Mutating a minibinder against YlbF

The target is the cell fate regulator YlbF (YheA/YmcA/DUF963 family) from Thermoactinomycetaceae.

Target sequence: MTTANPYDKAYELARALQNSDEMKGLQTSWHKASQHPDHRRILEQYRQIAGEVQALQMQGRKPRQEMMNELNRLMDEIRSDPQLFQYMEAEVRVGQLMTDIMRILGEPLQEIHKQRAVD

Starting binder: MSLEELEELIEKYLEKVADPKNSEEVQELKIEIIAEIRELLKDPENFAAVFILIVKAGYEAKDKAKDKEAKFMIQIGYQSLINVLQFIAEENKS

Modelled complex:
Amino acid sequence: MTTANPYDKAYELARALQNSDEMKGLQTSWHKASQHPDHRRILEQYRQIAGEVQALQMQGRKPRQEMMNELNRLMDEIRSDPQLFQYMEAEVRVGQLMTDIMRILGEPLQEIHKQRAVD
Amino acid sequence: MSLEELEELIEKYLEKVADPKNSEEVQELKIEIIAEIRELLKDPENFAAVFILIVKAGYEAKDKAKDKEAKFMIQIGYQSLINVLQFIAEENKS
Repeated sequence: MTTANPYDKAYELARALQNSDEMKGLQTSWHKASQHPDHRRILEQYRQIAGEVQALQMQGRKPRQEMMNELNRLMDEIRSDPQLFQYMEAEVRVGQLMTDIMRILGEPLQEIHKQRAVD
Repeated sequence: MSLEELEELIEKYLEKVADPKNSEEVQELKIEIIAEIRELLKDPENFAAVFILIVKAGYEAKDKAKDKEAKFMIQIGYQSLINVLQFIAEENKS
């Protein structure tokens, strides 16, 4: 008789995400990396330039080569430091988990869209 | 334009994203992909199909990647396309 309530299941999913090994790994690796002020600065600079690059691309504009060179240089610094790289890998793993969950959730919605438009 | 044409662009983008030598071509491909996603999302019905296409292409590119560094860069690449898709979808709701 009990029917699954999508909101109840979404809250259960949110709790599972919060307690996942991926989220715990991200928290742990952030703690280790952020103890060094230089690491925090590098990560912030990377995020800032990456955001600027995407903002330009969303406007149909190419970032200047100097900006791309700086983004690549920051990524090389991150990859060369084990704690920074561990943090970036953990962030990427959380992103993968979220992407997989979104794919699973989207499959039922895709079937509805095939039958009718959804605004 | 079609989902098949978008798929070809994304596959090419993900093949090239890991090598800094391809930086100019990768930027041109991404701008082209963004424009095509905007066109397809004029029909909101296309959101789920585009999302699944990006994820499928990303997973396949990671499976073919030669090493861990390439897999890492490919994952960043297709995650950026998912962010693009979500941003465009939110723009259309406003």

All structures and binding effects described here are computer predictions, not laboratory measurements.

Q: What does asparagine in place of Ser80, in the binder's fourth helix, do?

A: Predicted affinity stays about level. Both small polar side chains only graze the target's Gln54, so the position seems to contribute little. The starting binder remains the working design.

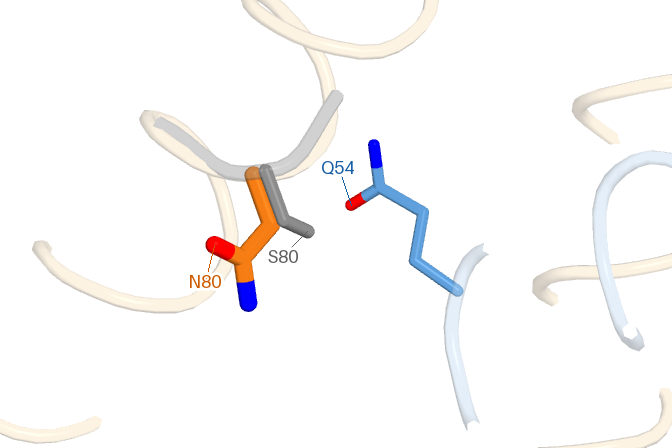
Asparagine in place of Ser80 near target Gln54, with the old side chain gray, the new one orange and target residues blue. These views use one predicted model apiece and draw its polar contacts as dashes; a bond that most other predictions lack is treated as absent in the text.

Q: How does the binder fare with tyrosine in place of Glu28, in its second helix?

A: The mutant is neither a better nor a poorer predicted binder, and it is set aside. The glutamate forms a salt bridge with the target's Lys62, while the uncharged tyrosine finds no lasting partner. That bridge appears dispensable.

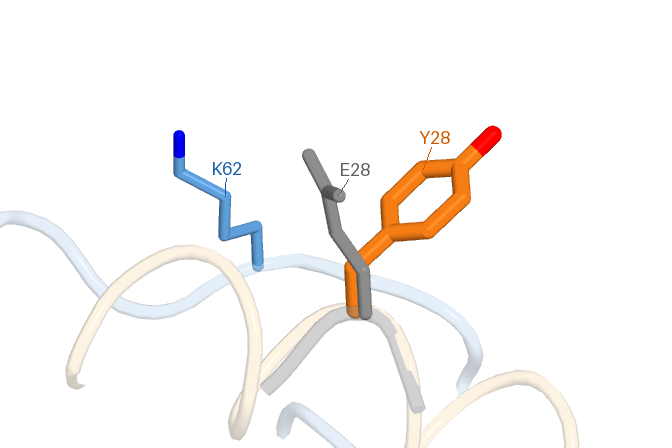
Tyrosine in place of Glu28, with target Lys62.

Q: What about tryptophan in place of Glu24, one turn earlier in that helix?

A: Predicted affinity hardly moves, so the glutamate stays. It both touches the target's Lys62 and pairs with its charge. Tryptophan gives up the salt bridge but still lies against the lysine, which may be enough.

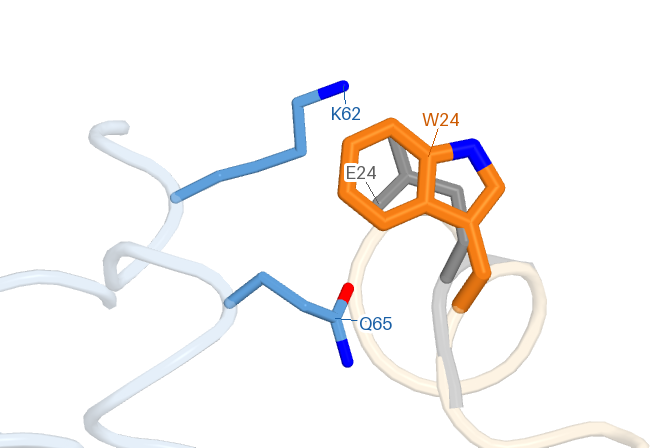
Tryptophan in place of Glu24, with target Lys62 and Gln65.

Q: What follows from isoleucine in place of the binder's own Lys62, in the third helix, together with methionine in place of Ile88, in the fourth?

A: Predicted binding is about the same, and neither mutation is kept. Isoleucine cannot make the lysine's hydrogen bond to the target's Gln96. Methionine takes over the hydrophobic contact that Ile88 makes with the target's Met58. Since the mutations come together, their separate effects are unknown.

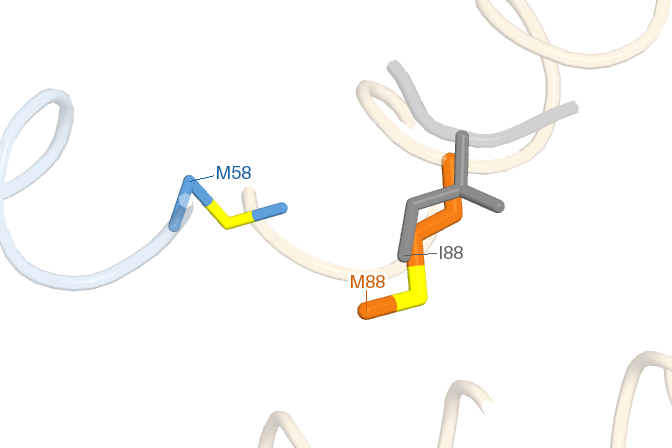
Methionine in place of Ile88, with target Met58.

Q: What happens with threonine in place of Tyr78, in the binder's fourth helix?

A: Predicted affinity holds steady, and the working design is unchanged. Tyrosine hydrogen bonds to the target's Gln96, whereas the much shorter threonine makes no regular contact. Other binder residues also bond to Gln96, which may cushion the loss.

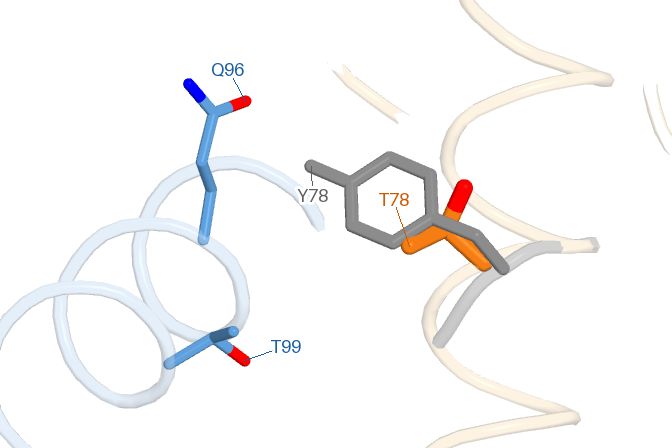
Threonine in place of Tyr78, with target Gln96 and Thr99.

Q: How does leucine in place of Phe72, earlier in the same helix, compare?

A: This mutant is a better predicted binder and becomes the working design. Phenylalanine sits against the target's Met75, Phe85, Met88, Glu89 and Val92, a largely hydrophobic patch. Leucine keeps these partners except Met75, which the binder's Met73 now touches. Elsewhere, binder Lys68 meets target Phe85, and binder Lys30 gains a hydrogen bond to target Gln54. A smaller, still nonpolar side chain may let the helix settle more comfortably.

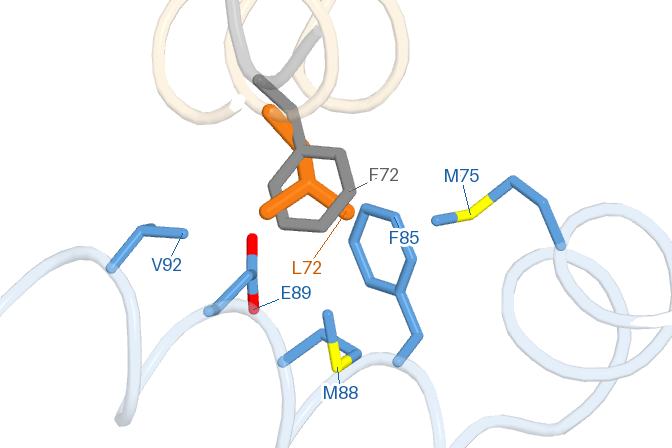
Leucine in place of Phe72, with target Met75, Phe85, Met88, Glu89 and Val92.

Q: What is the effect of isoleucine in place of Tyr59, in the binder's third helix?

A: Predicted affinity barely changes, and the tyrosine is retained. In the working design it rests on the target's Gln96 and hydrogen bonds to both Gln96 and Asp100. Isoleucine, shorter and without a hydroxyl, does none of this. The contacts do not explain why the loss costs so little.

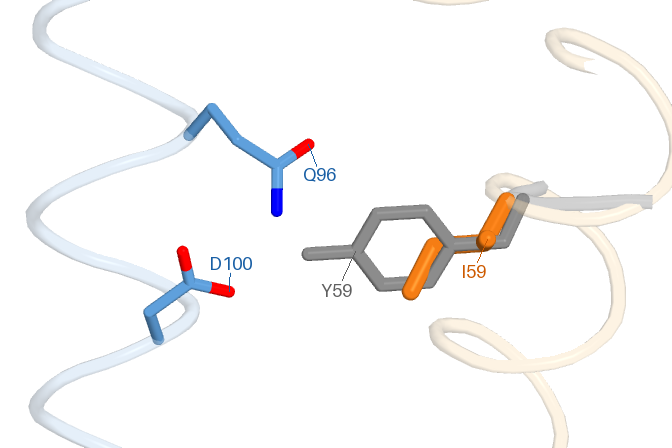
Isoleucine in place of Tyr59, with target Gln96 and Asp100.

Q: What comes of arginine in place of the binder's Glu24?

A: The mutant is an equivalent predicted binder and is not carried forward. Reversing the charge removes the salt bridge to the target's Lys62, and arginine only brushes the target's Gln65. As with tryptophan, the result suggests that this position needs no acid.

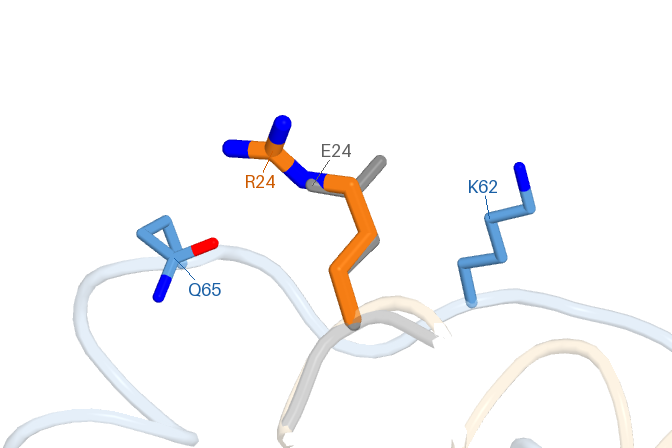
Arginine in place of Glu24, with target Lys62 and Gln65.

Q: How does the binder respond to histidine in place of Leu72?

A: Predicted affinity falls, so leucine stays. Histidine still reaches the target's Met88 and Val92 but lets go of Phe85 and Glu89. Nearby, binder Ile76 loses target Val92, and binder Gln75 loses its hydrogen bond to target Gln96. A polar ring probably suits this greasy patch poorly. With leucine also ahead of phenylalanine, the site seems to prefer an aliphatic side chain to either ring.

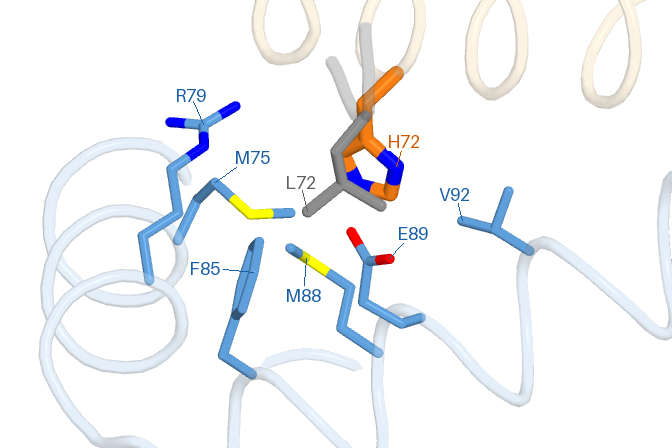
Histidine in place of Leu72, with target Met75, Arg79, Phe85, Met88, Glu89 and Val92.

Q: What does proline in place of Gln27, in the binder's second helix, bring?

A: The mutant is a poorer predicted binder and is dropped. Glutamine lies against the target's Pro63 and Met68, while proline keeps only Met68. The salt bridge from binder Glu24 to target Lys62 disappears, as does the hydrogen bond from binder Lys30 to target Gln57. Proline lacks the backbone NH that a helix uses for hydrogen bonding, so it may distort this stretch and shift its neighbors.

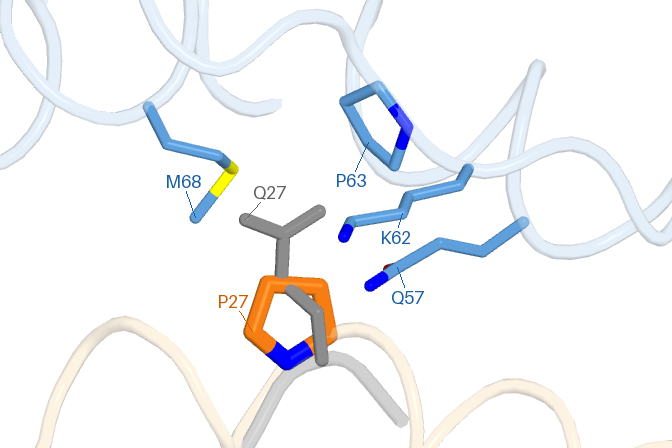
Proline in place of Gln27, with target Gln57, Lys62, Pro63 and Met68.

Q: And valine in place of the binder's Tyr78?

A: Predicted affinity is much as before, and the mutation is left behind. Like threonine, valine forfeits the hydrogen bond to the target's Gln96 and finds no replacement. Since a polar and a nonpolar substitute fare alike, that bond looks optional.

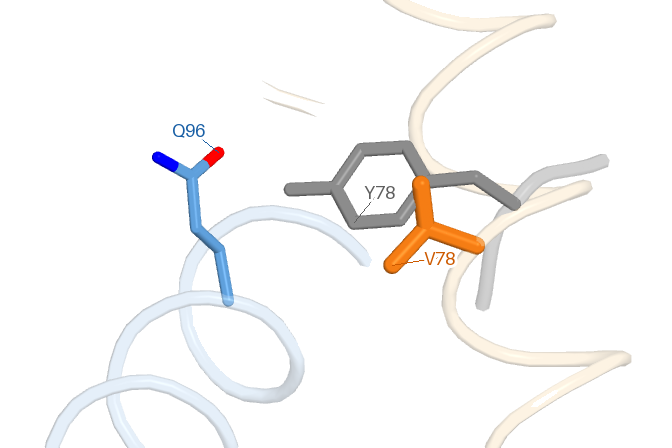
Valine in place of Tyr78, with target Gln96.

Q: What results from serine in place of Glu69, in the binder's fourth helix?

A: Predicted affinity rises, and the serine joins Leu72 in the working design. The glutamate forms a salt bridge with the target's Arg79 in the starting binder, but by this stage it lies against the target's Phe85 instead. Serine hydrogen bonds to Arg79, and binder Met73 comes to touch that arginine too. A small neutral hydroxyl may fit the edge of the hydrophobic patch better than an acid beside an aromatic ring.

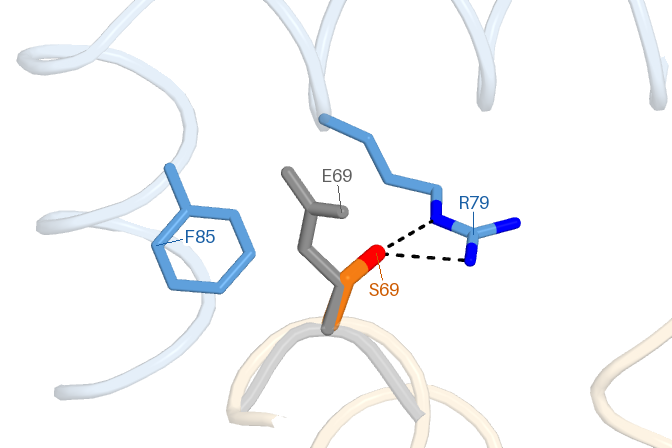
Serine in place of Glu69, with target Arg79 and Phe85.

Q: What happens with tryptophan in place of Ala48, in the binder's third helix, plus arginine in place of Lys68, in its fourth?

A: The double mutant is a better predicted binder, and both mutations enter the working design. Alanine scarcely reaches the target's Leu109 and Gln110, whereas tryptophan lies across Gly106 and Gln110. Glycine has no side chain, which plausibly leaves room for a broad ring. Arginine keeps the lysine's contact with the target's Phe85 and adds a salt bridge to its Glu89. Either mutation, or both, could account for the gain.

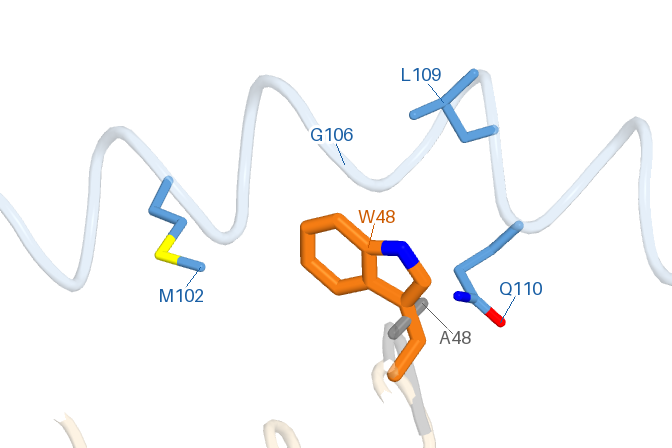
Tryptophan in place of Ala48, with target Met102, Gly106, Leu109 and Gln110.

Q: How do asparagine in place of Ile52 and aspartate in place of Tyr59, both in the binder's third helix, work out?

A: There is no clear change in predicted affinity, and neither is adopted. Position 52 trades contact with the target's Arg103 for a hydrogen bond to its Gln110. Aspartate, like isoleucine earlier, loses the tyrosine's links to the target's Gln96 and Asp100. The effects may offset each other, or both may be small.

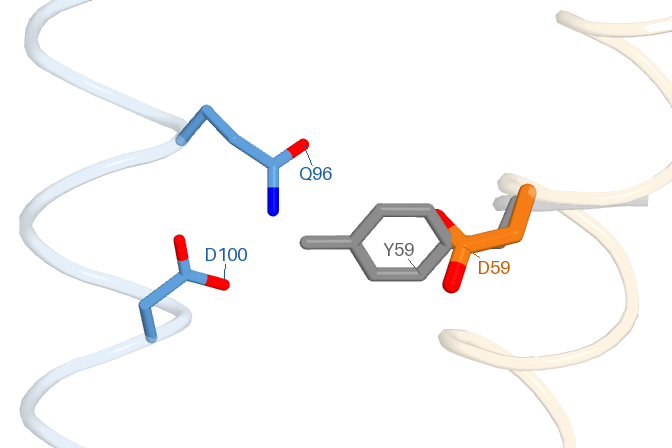
Aspartate in place of Tyr59, with target Gln96 and Asp100.

Q: What does histidine in place of the binder's Glu28 do?

A: Predicted binding is essentially unchanged, so the glutamate remains. Its salt bridge and close contact with the target's Lys62 give way to a glancing touch. That lysine sits in a loop, where exposure to water may make a charge pair worth little.

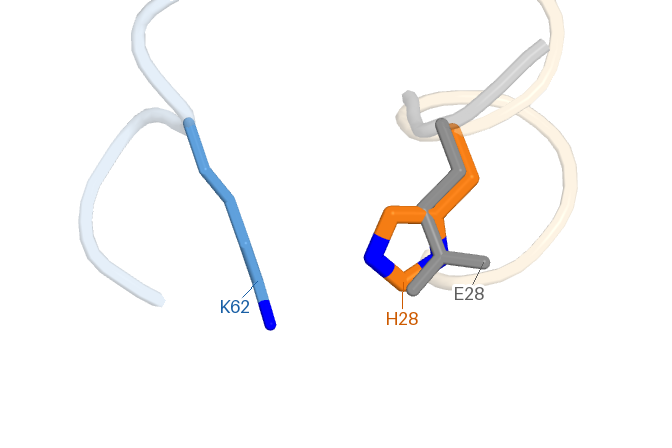
Histidine in place of Glu28, with target Lys62.

Q: How does arginine in place of the binder's Glu28 fare?

A: Predicted affinity neither rises nor falls appreciably, and the working design stands. Arginine has the same charge as the target's Lys62 and makes no stable contact with the target. With tyrosine, histidine and arginine all tolerated, the position appears permissive.

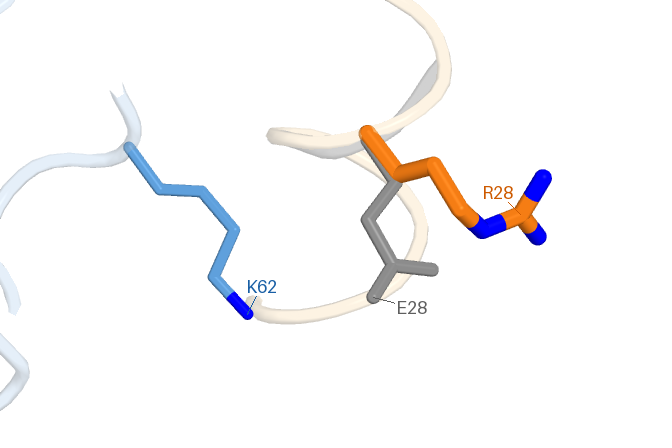
Arginine in place of Glu28, with target Lys62.

The best design overall carries Trp48, Arg68, Ser69 and Leu72. It is a far better predicted binder than the starting one, and its interface is modelled with confidence.

Final binder: MSLEELEELIEKYLEKVADPKNSEEVQELKIEIIAEIRELLKDPENFWAVFILIVKAGYEAKDKAKDRSAKLMIQIGYQSLINVLQFIAEENKS

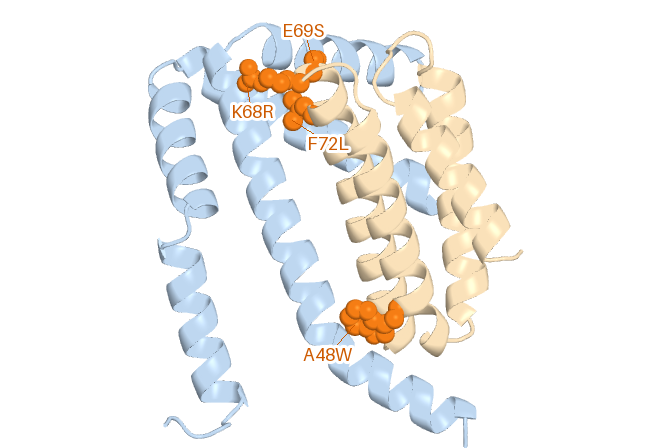
The final complex, with the target pale blue, the binder pale orange and the side chains that differ from the start as orange spheres.

The predictions favor a medium-sized aliphatic side chain at binder position 72, against the target's Phe85, Met88 and Val92. Beside it, they favor a small hydrogen-bonding residue at 69, facing target Arg79. They also favor the combination of a large aromatic at 48, over target Gly106, and arginine at 68, paired with target Glu89, though these are tested only together.

The modelled interface also rests on binder Ile34, Val84, Phe87 and Ile88 around target Met58, and on binder Phe51 against target Thr99, Met102 and Arg103. These hydrophobic contacts persist from start to finish, but no mutant tests their removal.

The predictions argue against histidine at binder position 72 and proline at 27, within the second helix. They are largely indifferent to losing an individual salt bridge from binder 24 or 28 to target Lys62, or the hydrogen bonds from binder 59 or 78 around target Gln96. What they favor is a well-fitted nonpolar contact, with suitable polar partners at its rim, on intact helices.